The target is a DNA binding HTH domain-containing protein from Aliarcobacter.

Target sequence: MSRNESNLIFITLYQKYNKMMLSKKEVANELGISLRTLNRRMEEKAALPSYTKNGGIFLFPLESVSKYISALGKL

Starting antibody Fv, with heavy (HC) and light (LC) chains each numbered sequentially: VH: EVKLEESGGGLVQPGGSMKLSCATSGFEFSVTWVDWVRQSPEKGLEWVAEINNIYMKRATYYAESVKGRFTISRDDSKRRVYLQMNTLRAEDTGIYYCTGLNLDTGVLYYWGQGTLVTVSA VL: DVVMTQTPLSLPVSLGNQASISCRSSQSVLSTLGLTLLHWYLQKPGQSPKLLIYKASNRASGVPDRFSGSGSGTDFTLKISRVEAEDLGVYFCSQDLYEPGTFGSGTKLEIK

Computed backbone of the complex, before any changes:
């Protein structure tokens, strides 16, 4: 039984959003950047949480966001 | 109404094998993390193993005392969790609880009634 | 492993009186996210453990407000303001910040 930082972030994000997938706007909020900045980083193919695209909609799994944020905290 | 029901416990000789089952209902199983916790008079409550949900890729974790001997698994279509116990030792004797993490609290919230495992010559 | 030390191991109490149970962890259970991963369970006779308090001070659903948890870092307290017969059993503290998650040895609350 372990609540490493990634697991804690996952639980915290679930408690905040009550869903397993985040929108671009929600991800920008959690990364502390504007939606415009997130869009630019996606166009530049910068390192970002993994996502899926379905009919023009971008969805980011909580697991991918939690692991990404955890990795940033180790810098 | 959340329910967890353990089964498969009993008497087994040292070196033997046993498979525990946990039937679950009344929650969204696909998002729940499930743990096995055991209880004995000598060691009290001990965490044994955990299996994450599908969104965390069903990652598994084991207490050092059981690594290489026990395997946790889940069948999401049947809403069941299993604990395969091999090379059993007297120290593995205890009541085994199936427990479920409530994401709203982030804690092991749901507990079954337990199944007794006795490892004795 | 993080050792969880409970005191007392046995707590006789008169009904209606206050009970206080201490839990000390061998390492701080405050996460880098500011969450204190210290929890309390009650195991009534013949039953499995049931969550009582989570994250040091939050009552689980259905837990009466006569139960309260407090503390920080390594030192934690569970208080029962007016003990009732249904409160009897063994109380366990638990941490799940560090692998492996660990439990205290328990405090048996019993009638004086």
């Amino acid at each position: 039984m372990s609540r490493n930082e990634s697991n804690l972030i996952f639980i915290t994000l679930y408690q905040k959003y009550n869903k397993m997938m985040l929108s671009k706007k929600e991800v920008a909020n959690e990364l502390g950047i504007s939606l415009r900045t997130l869009n630019r980083r996606m166009e530049e193919k910068a390192a970002l949480p993994s996502y899926t695209k379905n009919g023009g909609i971008f969805l980011f799994p909580l697991e991918s966001v939690s692991k990404y944020i955890s990795a940033l905290g180790k810098l | 109404e959340v329910k967890l029901e353990e089964s498969g416990g009993g008497l087994v000789q040292p070196g033997g094998s046993m498979k525990l089952s946990c039937a679950t209902s009344g929650f969204e199983f696909s998002v729940t993390w499930v743990d096995w916790v055991r209880q004995s008079p000598e060691k009290g409550l001990e965490w044994v193993a955990e299996i994450n949900n599908i969104y965390m890729k069903r990652a598994t974790y084991y207490a050092e005392s059981v690594k290489g001997r026990f395997t946790i698994s889940r069948d999401d279509s049947k809403r069941r969790v299993y604990l395969q116990m091999n090379t059993l030792r007297a120290e593995d004797t205890g009541i085994y609880y199936c427990t479920g993490l409530n994401l709203d609290t982030g804690v092991l919230y749901y507990w079954g009634q337990g199944t007794l495992v006795t490892v004795s010559a | 492993d993080v050792v969880m030390t409970q005191t007392p191991l046995s707590l006789p109490v008169s009904l209606g009186n206050q009970a206080s149970i201490s839990c000390r962890s061998s390492q701080s259970v405050l996460s880098t996210l500011g969450l204190t991963l210290l929890h309390w369970y009650l195991q009534k006779p013949g039953q499995s453990p049931k969550l009582l308090i989570y994250k040091a001070s939050n009552r689980a659903s259905g837990v009466p407000d006569r139960f309260s948890g407090s503390g920080s870092g390594t030192d934690f307290t569970l208080k029962i303001s007016r003990v009732e017969a249904e409160d009897l059993g063994v109380y366990f503290c638990s941490q799940d910040l560090y692998e492996p998650g660990t439990f205290g040895s328990g405090t048996k609350l019993e009638i004086k």

All structures and binding effects described here are predicted by computation; none has been measured.

## Design 1

HC Y55R, T105I and G106K together lower predicted affinity. In the starting design, HC Tyr55 in CDR-H2 rests against target Met20, while HC Thr105 and Gly106 in CDR-H3 graze target Gln15. The variant has no reliable pose, so lost aromatic packing and crowding at the former glycine are only possible explanations. The starting design remains the incumbent.

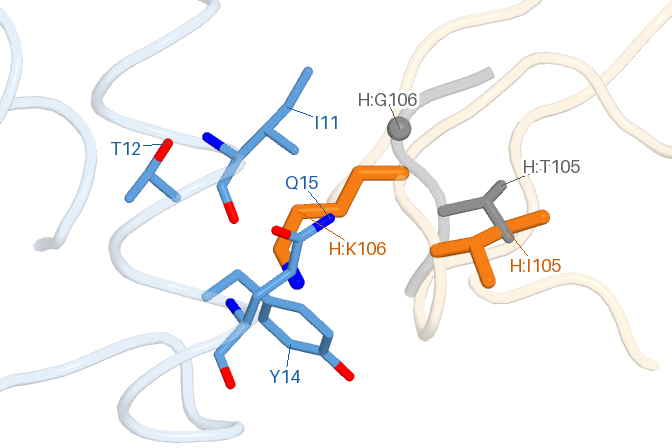
HC G106K and T105I overlaid on the earlier pose, with old side chains gray, new ones orange, and target Ile11, Thr12, Tyr14 and Gln15 blue. Throughout, dashed lines are the polar contacts of just the one model drawn; some don't hold up in repeat predictions, and the text doesn't count them.

## Design 2

The calculation favors HC L103V with D104K, and this CDR-H3 variant becomes the incumbent. HC Leu103 lay against target Tyr14; the shorter valine meets both Tyr14 and Ile11. Both replaced positions lose their backbone hydrogen bonds to target Gln15, which the lysine only brushes.

The pose also shifts. HC Glu50 and Asn52 gain hydrogen bonds to target Asn7, and HC Val31 reaches target Tyr14, while HC Trp33 and Trp47 give up some packing. The gain may come from this reseating as much as from either side chain.

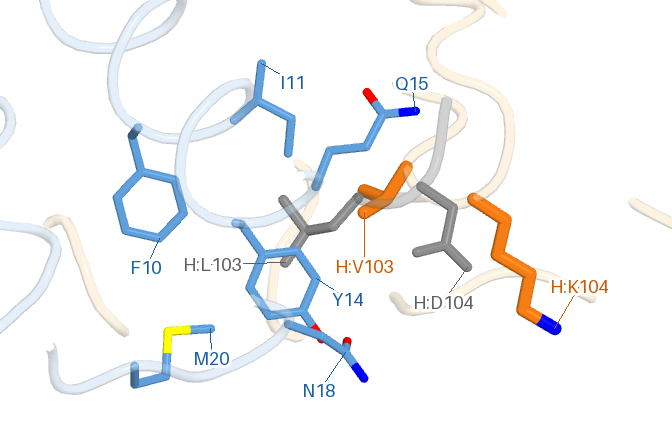
HC L103V and D104K beside target Ile11, Tyr14 and Gln15.

## Design 3

With HC N53I and LC L97R, the predicted effect is strongly negative. In the incumbent, HC Asn53 in CDR-H2 lies against target Phe10, and LC Leu97 in CDR-L3 skims target Asn4. Isoleucine might seem a natural partner for phenylalanine, but the new contacts cannot be modelled reliably, and either replacement could be responsible.

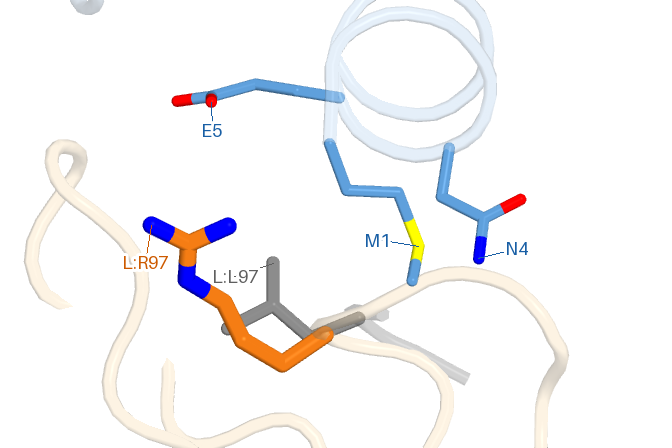
LC L97R overlaid on the earlier pose, near target Met1, Asn4 and Glu5.

## Design 4

HC Y55T plus LC D96K is expected to give a weaker binder. HC Tyr55 now covers target Phe10 and Met20, and LC Asp96 makes a backbone hydrogen bond to target Asn4. The variant's placement is uncertain. Threonine may be too short to span that hydrophobic patch, and the charge reversal may unsettle CDR-L3.

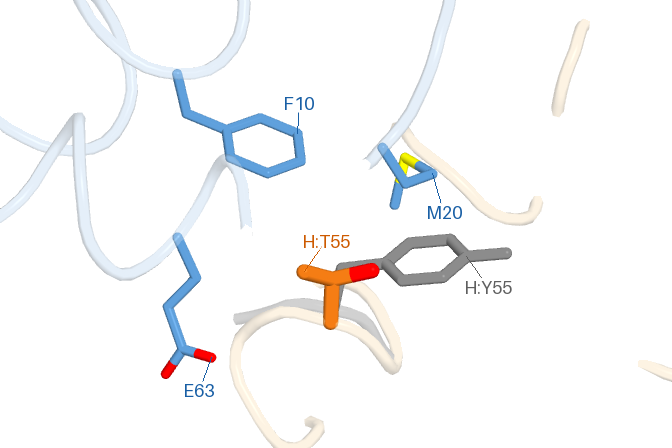
HC Y55T with target Phe10, Met20 and Glu63.

## Design 5

Combining HC V31L and Y55K with LC L33I gives much lower predicted affinity. The original residues all make hydrophobic contacts: HC Val31 with target Tyr14 and Met20, HC Tyr55 with target Phe10 and Met20, and LC Leu33 with target Leu8 and Ile9. Trading a ring for a charge is the most drastic change, though no dependable pose confirms it as the cause.

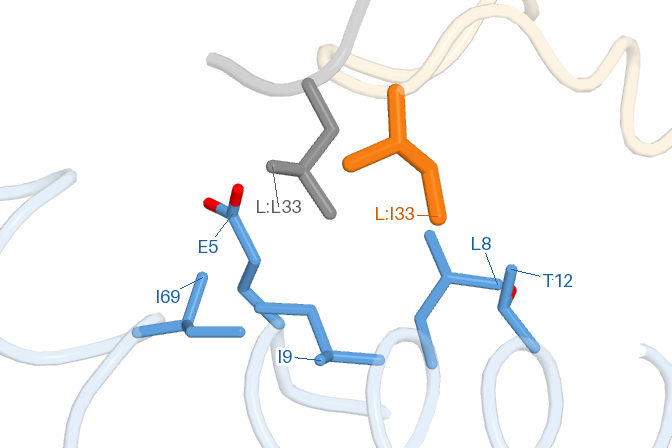
LC L33I among target Leu8, Ile9 and Thr12.

## Design 6

HC V103F, LC S31W and LC L97H are strongly disfavored as a set. HC Val103 fits against target Ile11 and Tyr14, while LC Ser31 lightly contacts target Glu5 and Leu8, and LC Leu97 skims target Asn4. Each replacement introduces a ring, so crowding is plausible, but the resulting geometry is unresolved.

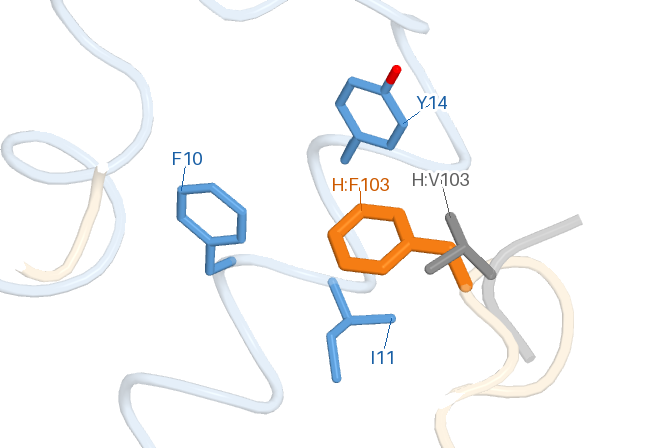
HC V103F next to target Phe10, Ile11 and Tyr14.

## Design 7

For HC Y55M, L101W and G106Y, the predicted effect is negative. Methionine keeps HC position 55 hydrophobic but removes its ring. In CDR-H3, large aromatics replace Leu101, which touches target Ile11, and Gly106, near target Gln15. They may not fit against the helix, although there is no trustworthy pose to check.

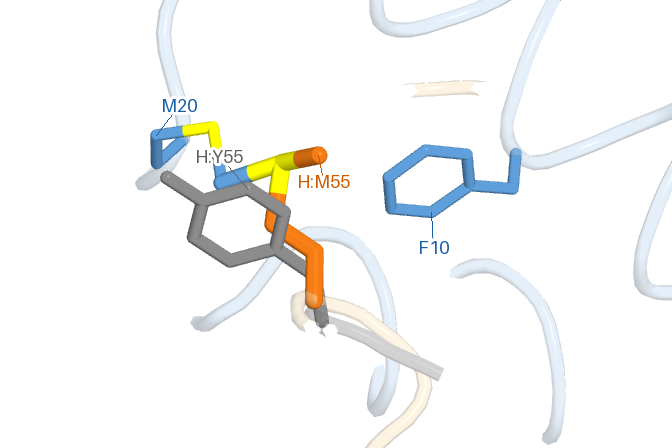
HC Y55M facing target Phe10 and Met20.

## Design 8

HC N52Q and M56Q with LC Y98L leave predicted affinity about the same, so the incumbent stays. HC Gln52 keeps the hydrogen bond to target Asn7, and HC Gln56 adds its own while retaining methionine's contacts with target Phe10 and Glu63.

Meanwhile, HC Glu50 loses its bond to target Asn7, HC Asn53 and Tyr55 leave target Phe10, and LC position 98 loses its faint contact with target Asn4. These changes may simply cancel.

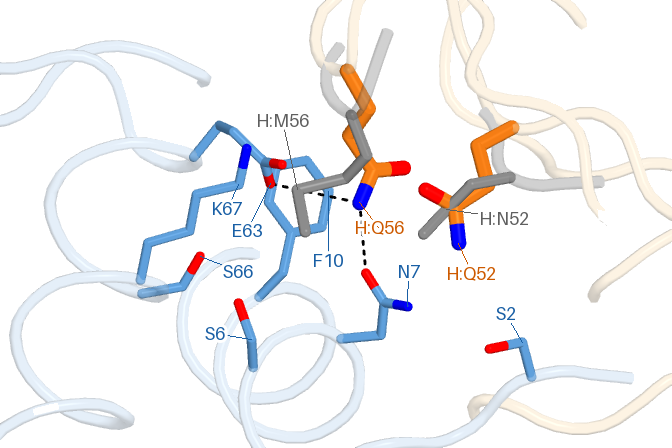
HC M56Q and N52Q around target Asn7, Phe10 and Glu63.

## Design 9

HC E28Y, HC G106L and LC Y98R are jointly disfavored. HC Glu28 in CDR-H1 hydrogen-bonds to target Tyr14, whereas the other two original residues hardly reach the target. Losing the carboxylate or adding bulk at the glycine could matter, but the new contacts are too uncertain to say.

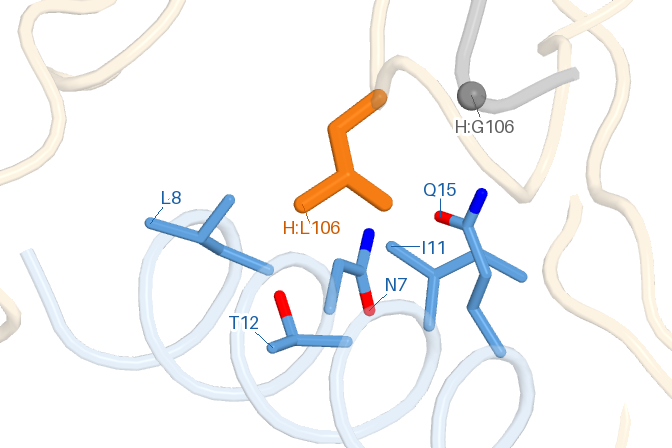
HC G106L overlaid on the earlier pose, near target Leu8, Ile11 and Gln15.

## Design 10

An Fv carrying HC Y55R, HC G106T and LC L35Q is expected to be a much weaker binder. Polar groups replace the hydrophobic contacts of HC Tyr55 with target Phe10 and Met20, and of LC Leu35 with target Leu8, while HC position 106 gains a branched side chain. No clear pose emerges; the cost of burying those polar groups is one plausible reason.

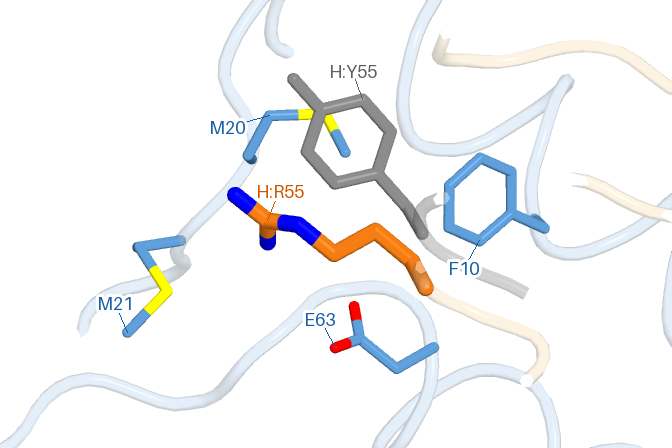
HC Y55R with target Phe10, Met20 and Glu63.

## Design 11

HC G106A with LC L35I has an essentially neutral predicted effect and is not carried forward. The alanine grazes target Leu8 and Ile11 instead of Gln15, and the isoleucine in CDR-L1 preserves contact with target Leu8. Both sites appear to tolerate a conservative replacement.

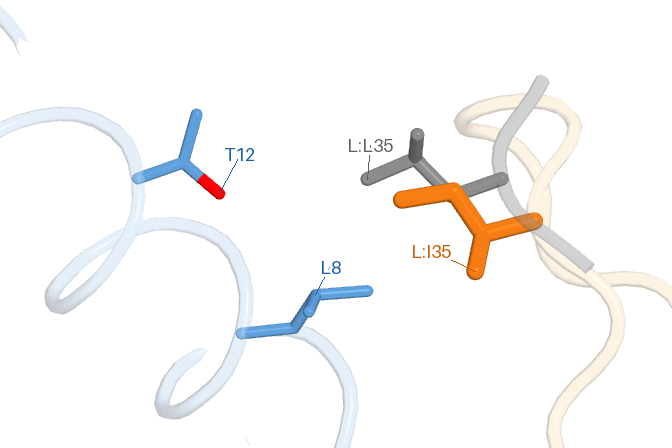
LC L35I beside target Leu8 and Thr12.

## Design 12

HC W33E and Y55M make predicted affinity much lower. HC Trp33 in CDR-H1 sits against target Asn7 and Ile11, and HC Tyr55 against target Phe10 and Met20. Although the variant cannot be placed with confidence, removing both aromatic surfaces and putting a charge near target Ile11 would probably be costly.

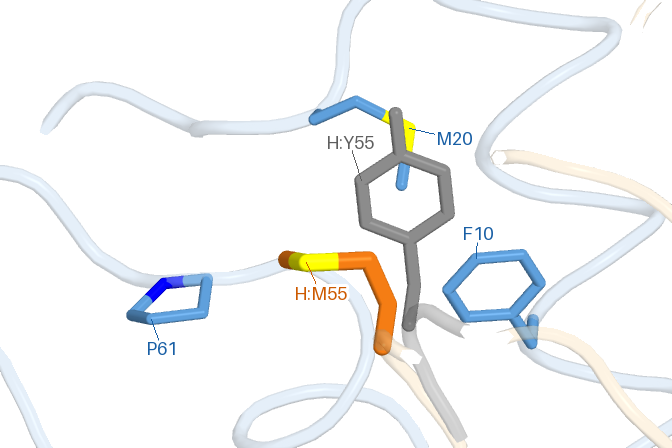
HC Y55M near target Phe10, Met20 and Pro61.

## Design 13

LC Y98V and G101I give higher predicted affinity, and both join the incumbent. In CDR-L3, Tyr98 only brushed target Asn4, and Gly101 had no persistent contact. Valine now lightly touches target Ser2 and Asn4, and isoleucine just reaches target Arg3, while LC Glu99 loses its salt bridge to that arginine. These contacts do not readily explain the gain.

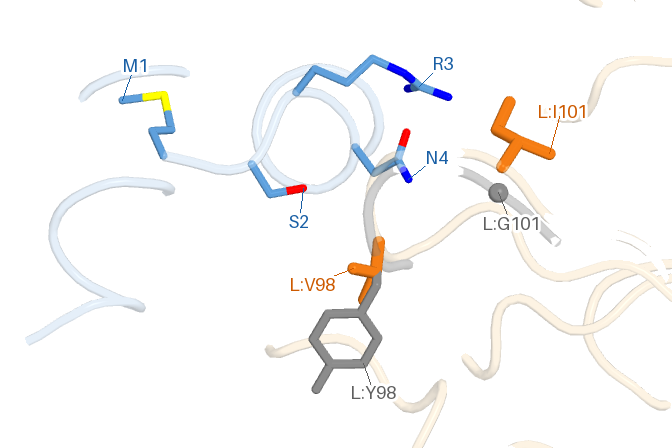
LC Y98V and G101I by target Ser2, Arg3 and Asn4.

## Design 14

With LC T32I, L33I and D96S, the predicted effect is positive, making this the new incumbent. LC Thr32 in CDR-L1 offered a hydrogen bond to target Glu5. Isoleucine makes a backbone hydrogen bond there and nestles against target Glu5, Ile9, Ile69, Ser70 and Gly73.

LC Ile33 retains contact with target Leu8, Ile9 and Thr12, and LC Ser96 keeps the backbone bond to target Asn4. Some packing by HC Glu50, Met56 and Lys57 is lost. The wider nonpolar contact of LC Ile32 is the likeliest benefit, but it is not tested alone.

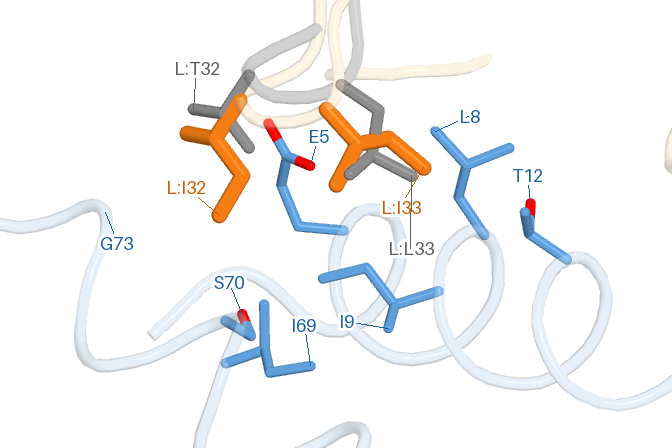
LC T32I and L33I against target Glu5, Leu8, Ile9, Ile69 and Ser70.

## Design 15

HC T105V, LC I33V and LC L97F are heavily disfavored by the calculation. HC Val105 still only skims target Gln15, and LC Phe97 keeps leucine's contacts with target Asn4 and Glu5. The shorter LC Val33, however, holds target Leu8 while losing Ile9 and Thr12.

Elsewhere, HC Glu28 and Val103 lose packing against target Tyr14, and LC Ile32 against target Ser70. This suggests a looser fit across both chains.

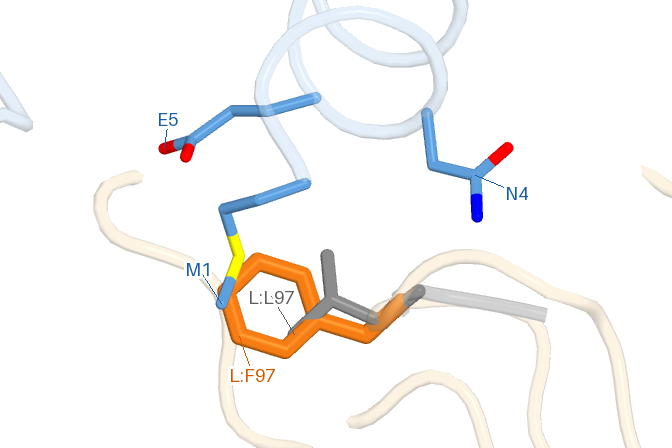
LC L97F with target Met1, Asn4 and Glu5.

## Design 16

Pairing HC Y55G with LC I32P yields a far weaker predicted binder. Glycine removes the side chain covering target Phe10 and Met20. Proline restricts the CDR-L1 backbone and removes its amide hydrogen at the position that bonds to target Glu5. Either could hurt, and the modelled pose is too doubtful to distinguish them.

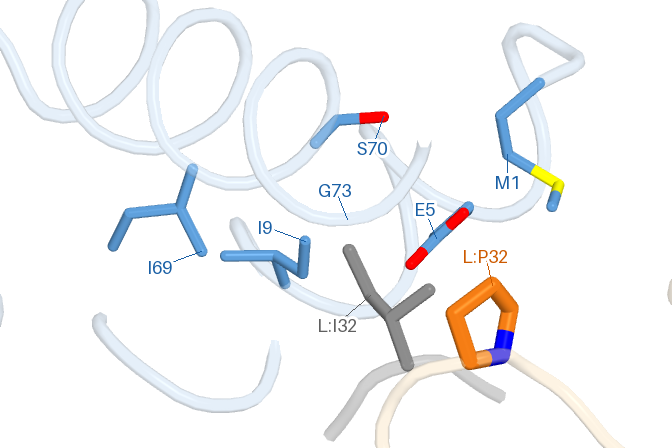
LC I32P near target Glu5, Ile9, Ile69 and Ser70.

## Design 17

HC V31I and V103I lower predicted affinity. HC Ile31 still meets target Tyr14 and Met20, and HC Ile103 keeps the incumbent's contacts with target Ile11, Tyr14 and Gln15. However, HC Glu28 loses both its hydrogen bond and its packing with target Tyr14. The extra methyl groups may disturb the fit around that ring.

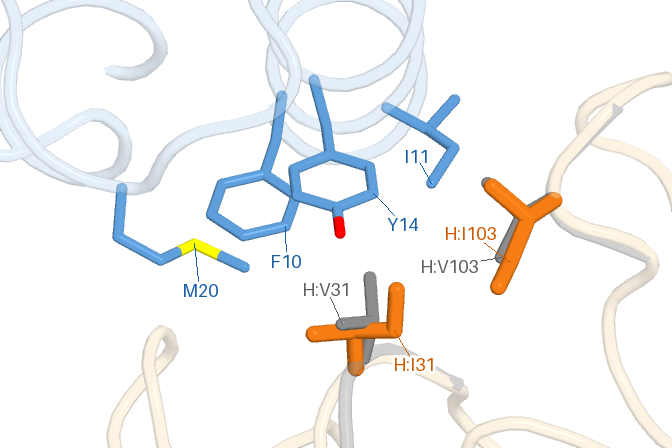
HC V103I and V31I around target Ile11, Tyr14 and Met20.

## What the predictions favor

The overall best is Design 14: VH: EVKLEESGGGLVQPGGSMKLSCATSGFEFSVTWVDWVRQSPEKGLEWVAEINNIYMKRATYYAESVKGRFTISRDDSKRRVYLQMNTLRAEDTGIYYCTGLNVKTGVLYYWGQGTLVTVSA VL: DVVMTQTPLSLPVSLGNQASISCRSSQSVLSIIGLTLLHWYLQKPGQSPKLLIYKASNRASGVPDRFSGSGSGTDFTLKISRVEAEDLGVYFCSQSLVEPITFGSGTKLEIK

It carries HC L103V and D104K, plus LC T32I, L33I, D96S, Y98V and G101I. Its predicted affinity is much higher than the starting design's, with moderate confidence in the modelled interface.

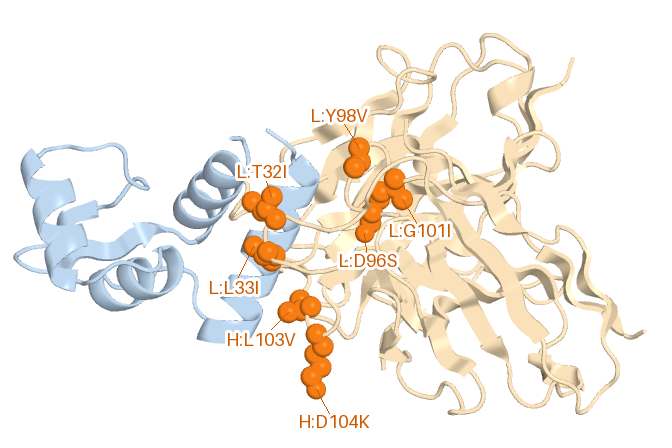
The final complex, with the target pale blue, the binder pale orange and side chains that differ from the start as orange spheres.

The predictions favor closely fitted hydrophobic side chains along the target's N-terminal helix. On the LC, that means Ile32 reaching target Ile9 and Ile69, with Ile33, Leu35 and Leu37 around target Leu8. On the HC, it means Trp33 and Leu101 at target Ile11, compact valines at 31 and 103 beside target Tyr14, and Tyr55 over target Phe10 and Met20.

Polar partners complete the interface: HC Glu28 for target Tyr14, HC Glu50 for target Arg3 and Asn7, an amide at HC 52 for target Asn7, and HC Lys57 for target Glu63. Backbone hydrogen bonds tie CDR-H3 to target Gln15 and CDR-L3 to target Asn4.

The calculations disfavor designs that replace HC Tyr55, go beyond alanine at HC 106, enlarge HC Val31 or Val103, shorten LC Ile33, or put charges on the hydrophobic contacts. Every design combines replacements, so these are trends rather than isolated effects.